# Nanobody mutations against a ribonuclease P protein

Target, the ribonuclease P protein component from Clostridiaceae: MKETLRLRDKKVFGRIYKKGSSLANKYLVLFFMKNDLDVNRVGFIASKKVGKSTVRNRARRLMKESFRKFEIQLEKGYDIVIIARKNIVDVSGNDVDKAMKHALKKSKLLK

Starting nanobody (numbered sequentially, not by an antibody scheme): QVQLVESGGGSVQPGESLRLSCQASGRSFDDLSMAWYRQAPGKQRELVARIYEFGLPIYGDSAWGRFTISRDNTRNTVYLQMTSLNVEDTAVYYCNGRFYDEDDPGKLYDYWGRGTQVTVSS

Predicted complex (target, then binder):
Amino acid sequence: MKETLRLRDKKVFGRIYKKGSSLANKYLVLFFMKNDLDVNRVGFIASKKVGKSTVRNRARRLMKESFRKFEIQLEKGYDIVIIARKNIVDVSGNDVDKAMKHALKKSKLLK
Amino acid sequence: QVQLVESGGGSVQPGESLRLSCQASGRSFDDLSMAWYRQAPGKQRELVARIYEFGLPIYGDSAWGRFTISRDNTRNTVYLQMTSLNVEDTAVYYCNGRFYDEDDPGKLYDYWGRGTQVTVSS
Repeated sequence: MKETLRLRDKKVFGRIYKKGSSLANKYLVLFFMKNDLDVNRVGFIASKKVGKSTVRNRARRLMKESFRKFEIQLEKGYDIVIIARKNIVDVSGNDVDKAMKHALKKSKLLK
Repeated sequence: QVQLVESGGGSVQPGESLRLSCQASGRSFDDLSMAWYRQAPGKQRELVARIYEFGLPIYGDSAWGRFTISRDNTRNTVYLQMTSLNVEDTAVYYCNGRFYDEDDPGKLYDYWGRGTQVTVSS
């Protein structure tokens, strides 16, 4: 299947942060960079600034669930890292969906 | 509601270093995305570096490898350490603080300092 793969490699994260493109909104920061593959790879990050481990796990889950809703509409061949901002802990999945769509559309990752 | 005051500019020779500082006053510095921009004569203002509240820096093309952005939330201050300066780095450097709208997550607001001059000449 041509589904999005998970990124967990810290070296790849660092490269994307340094050389990739980024876009931010109130709830998340989206970093992206063209890869040499025919699939997308995605990582979800919540730092200690978001909260304790249960709060961070919820933030990652909200972003992951939201991202899946747009996956079929995505351009292929990108490494993507999505970082939760502190304010994400206060909002619903619907608010995260709006922020996710905004970031993906403005980054031209949506077809 | 946020005021930004830059300092540390001046004249230096090529190859030298400078450290810019920007002190913020007003509201929650910890919630701001902070950045340095610059504008050389006859050119558009460009991003030099940004640092998010969670500490991650990003750099514009002109700054990569030579400049380091950092923030000290206890002093409400953002810094730009510039090394290996050359004549093309001559510009006014502006501190920026960025908020996002409460009701529209894609809408942003920028606060700007007045700028500090950096001049690199032999």

All structures and binding outcomes here were computed, and none was measured.

Step 1. The Ile58→Tyr substitution greatly reduced predicted affinity. Ile58, in the nanobody's CDR2, had rested against target Phe31, whereas the variant could not be placed reliably on the target. The longer, polar-tipped ring may have been a poor fit for this hydrophobic contact. The starting design remained the template.

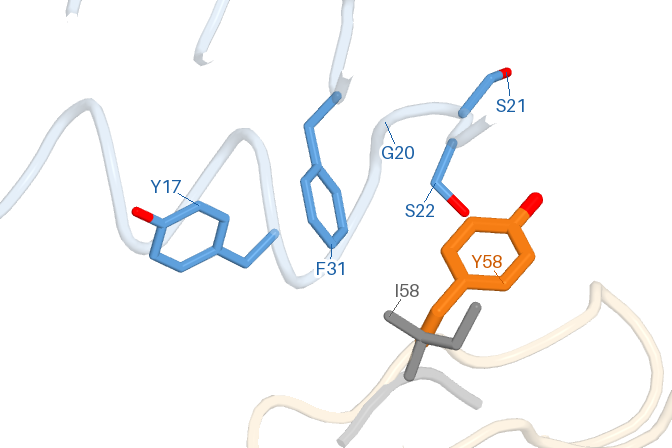
Ile58→Tyr near target Tyr17, Ser22 and Phe31, with the old side chain gray, the new one orange and target residues blue. Here and below, any dashes link polar atoms that lie close in one sampled model; the text counts only contacts that most of the models share.

Step 2. In the model, Gly106→Val appeared to leave the binder better at binding. This CDR3 glycine had only grazed target Asn25 and His102, while valine supplied a side chain to pack against His102. Nearby, binder Asp101 gained a backbone hydrogen bond to target Lys26 and Pro105 began packing on that lysine, although Tyr100 stopped packing on target Ala24 and Arg85. The variant became the template.

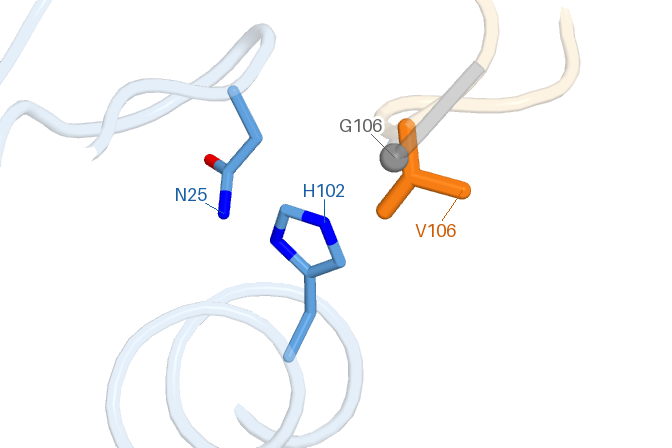
Gly106→Val beside target Asn25 and His102.

Step 3. Carrying Pro105→Ile, the binder was predicted to bind worse than the template. The CDR3 proline had packed against target Lys26, Tyr27 and Lys98 and shared a main-chain hydrogen bond with Lys26. Isoleucine kept Tyr27 and Lys98 and reached Ala99, but lost both links to Lys26, and binder Asp101 lost its bond there too. New contacts from binder Tyr52 and Trp64 apparently did not compensate. Proline stayed.

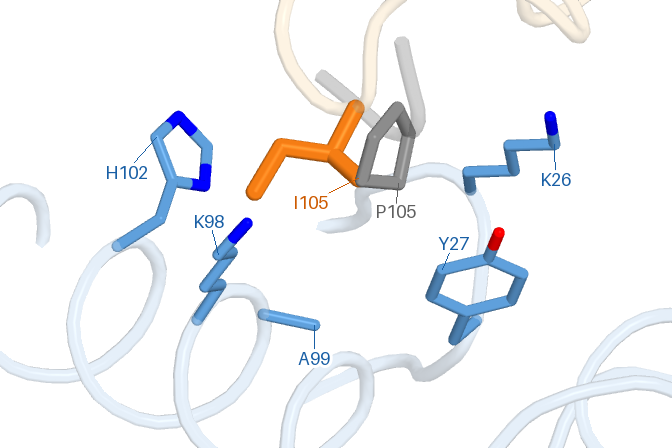
Pro105→Ile among target Lys26, Tyr27, Lys98, Ala99 and His102.

Step 4. After Pro105→Val, computed affinity was lower. Valine preserved the hydrogen bond to target Lys26 and lay against Asn25, Tyr27 and Ala99, but no longer packed on Lys26 or Lys98. Loss of that bond therefore could not explain both this step and the previous one. Proline's fit against Lys26, or its stiffening of the loop, was a likelier reason, and the template was unchanged.

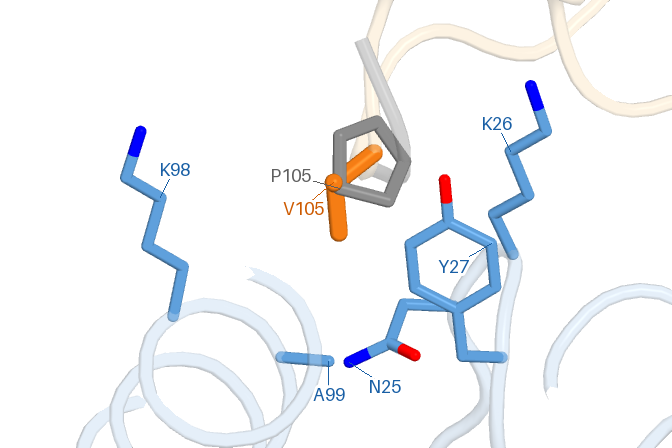
Pro105→Val among target Asn25, Lys26, Tyr27, Lys98 and Ala99.

Step 5. The Pro105→Trp variant was expected to lose much of its affinity. No dependable binding pose emerged. The large indole probably could not occupy proline's place between target Lys26, Tyr27 and Lys98, and the mutation was dropped.

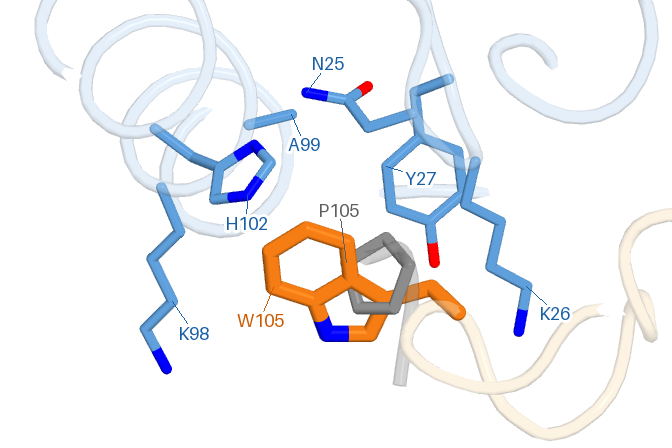
Pro105→Trp near target Lys26, Tyr27, Lys98 and His102.

Step 6. The Tyr100→Leu substitution sharply reduced predicted affinity. In CDR3, Tyr100 had hydrogen-bonded to the backbone of target Ala24 and packed against Asn25 and Lys26. Leucine has neither the hydroxyl nor the flat ring, which may be why its complex could not be modelled with confidence. Tyrosine was retained.

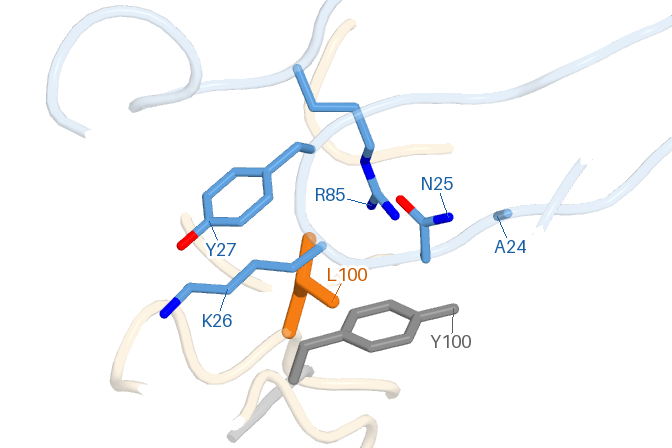
Tyr100→Leu laid onto the earlier design's pose, near target Ala24, Asn25 and Lys26.

Step 7. In the model, Tyr52→Lys/Pro105→Leu appeared to leave the binder far worse at binding. The pair replaced the CDR2 ring lying on target Val29 and the proline contacting Lys26, and the resulting pose was uncertain. Lysine plausibly suited this lysine-rich target poorly, but the two effects could not be separated. Neither mutation was kept.

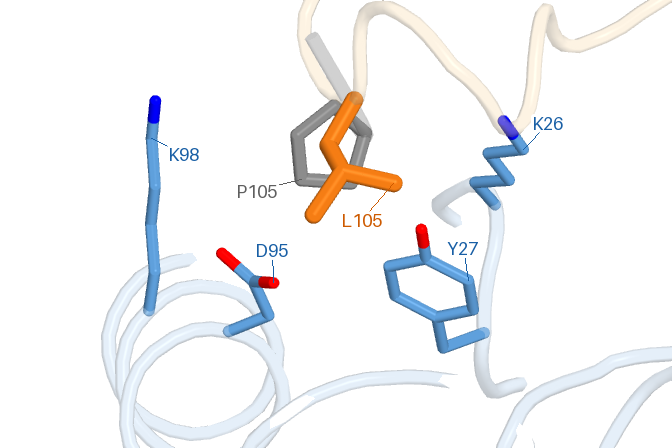
Pro105→Leu laid onto the earlier design's pose, near target Lys26, Tyr27, Asp95 and Lys98.

Step 8. Carrying Tyr100→Ile/Glu102→Asn, the binder was predicted to bind much worse than the template. It had no reliable pose. Isoleucine could not supply tyrosine's hydrogen bond to target Ala24, and asparagine removed a negative charge from a CDR3 residue whose backbone had bonded to target Lys26. Either could have contributed, and both were discarded.

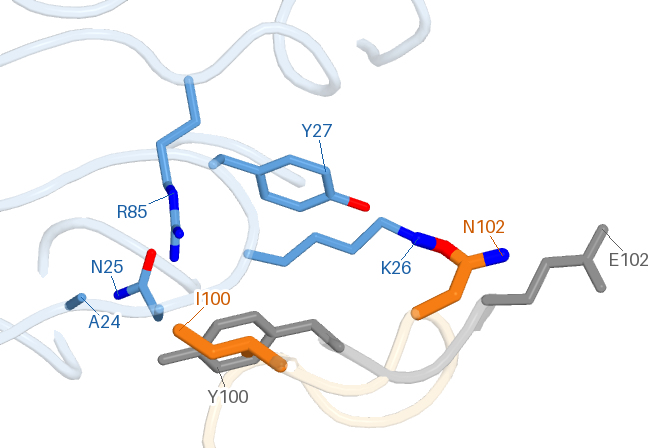
Tyr100→Ile/Glu102→Asn near target Ala24, Asn25, Lys26 and Tyr27.

Step 9. After Ser33→Ile, computed affinity was higher. The CDR1 serine had hardly reached target Arg85, whereas isoleucine packed against it, as suits the nonpolar stretch of an arginine side chain. Binder Asp30 also gained a salt bridge to target Lys49, and Glu53 a hydrogen bond to the backbone of target Lys86, suggesting that this whole edge was better seated. Ile33 joined Val106 in the template.

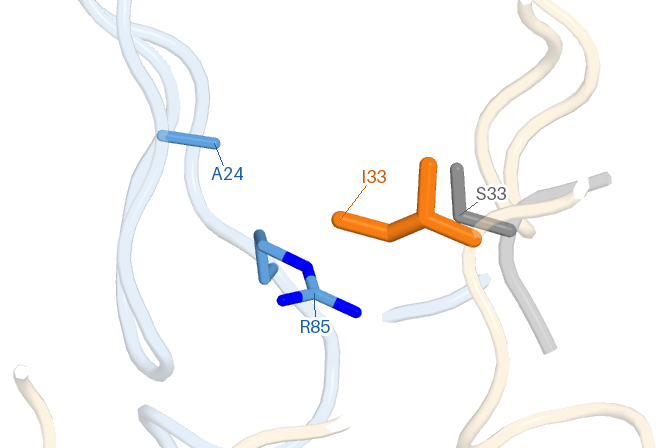
Ser33→Ile beside target Ala24 and Arg85.

Step 10. The Ile33→Val/Tyr100→Arg variant was expected to suffer a large loss of affinity. It shortened the side chain on target Arg85 and put a positive charge near target Lys26, and no convincing pose was found. Losing Tyr100 might have been enough, given step 6, but Val33 was not tested alone. The template stood.

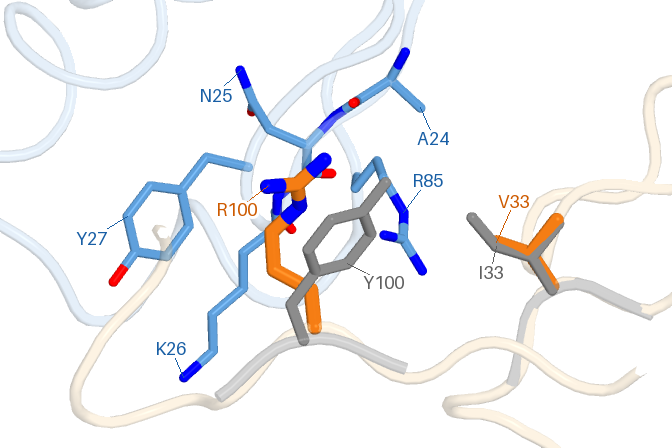
Ile33→Val/Tyr100→Arg laid onto the earlier design's pose, near target Ala24, Lys26 and Arg85.

Step 11. The Gly55→Asp/Leu108→Pro substitutions enhanced predicted affinity. Neither position, in CDR2 and CDR3 respectively, touched the target consistently before or after, so contacts did not explain the gain. Aspartate might have complemented the target's positive charge, or proline might have steadied CDR3, but neither was isolated. Both entered the template.

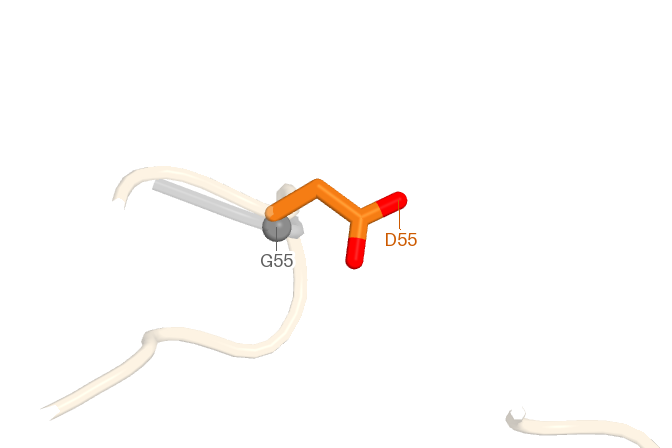
Gly55→Asp, with no target residue close enough to be drawn.

Step 12. In the model, Tyr100→Met appeared to leave the binder much worse at binding. Methionine still packed against target Asn25 and Lys26 but made no hydrogen bond to the Ala24 backbone. As with leucine, hydrophobic bulk seemed unable to stand in for the ring and its hydroxyl. Tyr100 stayed.

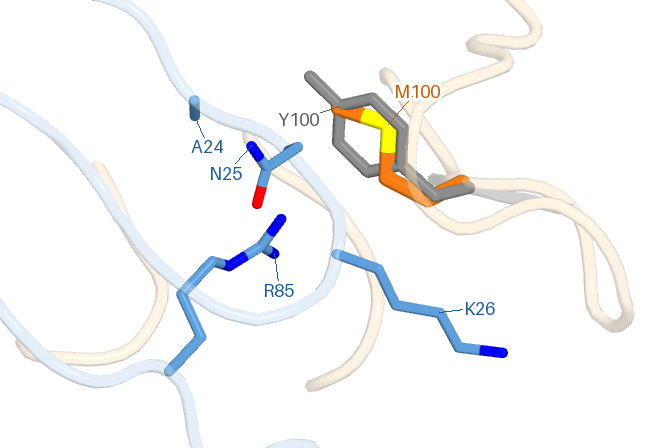
Tyr100→Met near target Ala24, Asn25, Lys26 and Arg85.

Step 13. Carrying Tyr100→Ser/Glu102→Tyr, the binder was predicted to bind worse than the template. Serine only brushed target Ala24 and Asn25. The new tyrosine gave up Glu102's backbone bond to target Lys26, but packed on target Asn25 and His102 and hydrogen-bonded to the histidine. Elsewhere, binder Asp31 and Tyr52 gained contacts, while Asp30 lost its salt bridges to target Lys49 and Lys86. The drop was milder than for the other Tyr100 variants, perhaps because the new ring partly compensated. The pair was not kept.

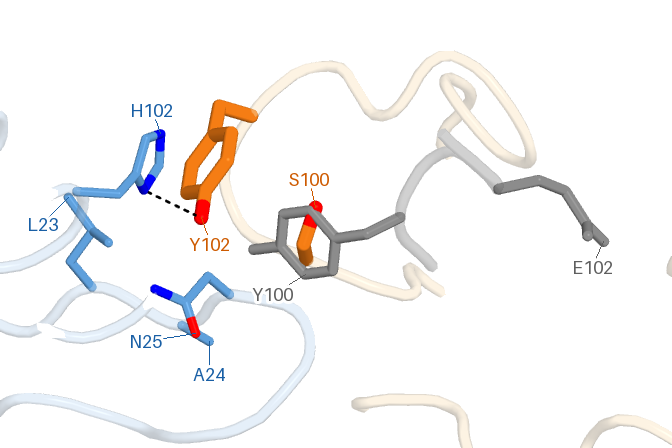
Tyr100→Ser/Glu102→Tyr near target Leu23, Ala24, Asn25 and His102, with the old binder laid onto the new pose.

Step 14. After Phe54→Asn, computed affinity was far lower. The CDR2 phenylalanine had covered target Val29 and Ile83, but the smaller, polar asparagine left both and lay against Lys49. Binder Asp30 and Glu53 also lost their contacts with that lysine. The ring probably anchored CDR2 on this hydrophobic patch, and it was retained.

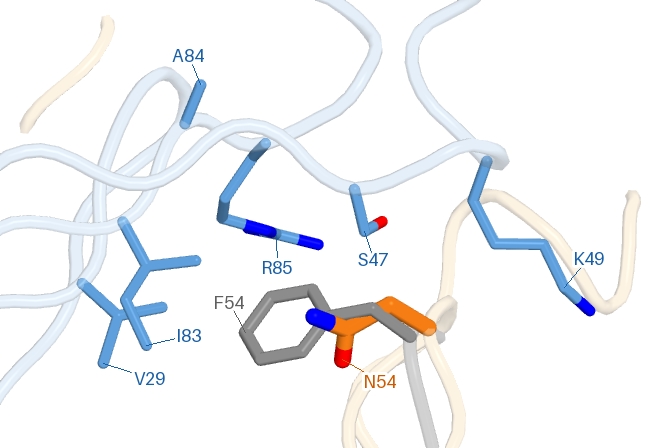
Phe54→Asn near target Val29, Ser47, Lys49 and Ile83.

Step 15. The Val106→Gly variant was expected to keep roughly the template's affinity. Reversing step 2 removed the packing on target His102, the backbone bonds from binder Asp101 and Glu102 to target Lys26, and the salt bridge from Asp104 to target Lys98. In exchange, Glu102 formed a salt bridge with Lys26, and Asp30 and Tyr100 packed on target Lys86 and Ala24 respectively. Valine's earlier advantage thus seemed to depend on the rest of the sequence. The template kept Val106.

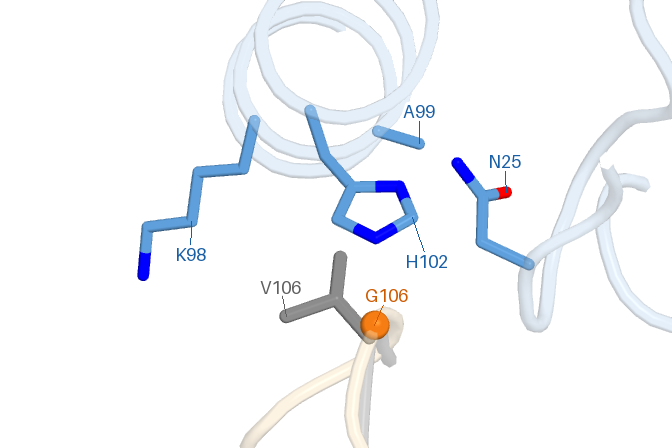
Val106→Gly near target Asn25, Lys98, Ala99 and His102.

Step 16. The Tyr52→Asp substitution greatly reduced predicted affinity. Tyrosine had lain on target Val29, and without it the binder could not be positioned with confidence. A short, charged side chain was probably a poor cover for this nonpolar spot, despite the target's overall positive charge. The mutation was dropped.

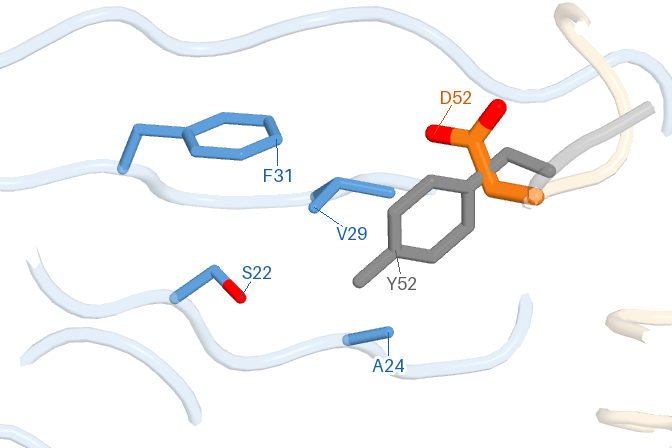
Tyr52→Asp laid onto the earlier design's pose, near target Ser22, Ala24, Val29 and Phe31.

The best design was the template from step 11, carrying Ser33→Ile/Gly55→Asp/Gly106→Val/Leu108→Pro. It was predicted to bind far better than the starting nanobody, with a confidently modelled interface.

Final sequence: QVQLVESGGGSVQPGESLRLSCQASGRSFDDLIMAWYRQAPGKQRELVARIYEFDLPIYGDSAWGRFTISRDNTRNTVYLQMTSLNVEDTAVYYCNGRFYDEDDPVKPYDYWGRGTQVTVSS

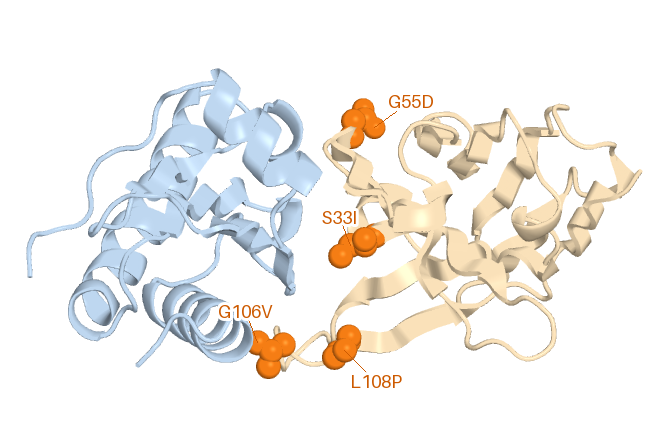
The final complex, with the target pale blue, the binder pale orange and side chains that differ from the start as orange spheres.

For this target, the predictions favored hydrophobic CDR2 side chains over the strand residues: Tyr52 and Phe54 on target Val29, Phe54 also on Ile83, and the compact Ile58 on Phe31. Binder Leu56 (on target Tyr17 and Phe31) and framework Trp64 (on target Lys18) extended this surface but were never varied. In CDR3, the predictions favored Tyr100, bonded to the backbone of target Ala24, and Pro105, fitted against target Lys26, Tyr27 and Lys98. Ile33 was preferred to serine beside target Arg85, and Asp55 and Pro108 helped as a pair, while Val106 was dispensable in the final context.

Acidic binder residues met the target's basic ones, with Asp30 paired to Lys49 and Lys86, Glu53 to Arg85, and Asp104 to Lys98, although none was mutated to test its importance. The predictions argued against trading the rings at binder positions 52 and 54 for small polar or charged groups, putting bulky aromatics at 58 or 105, or replacing Tyr100 or Pro105 with other hydrophobic residues.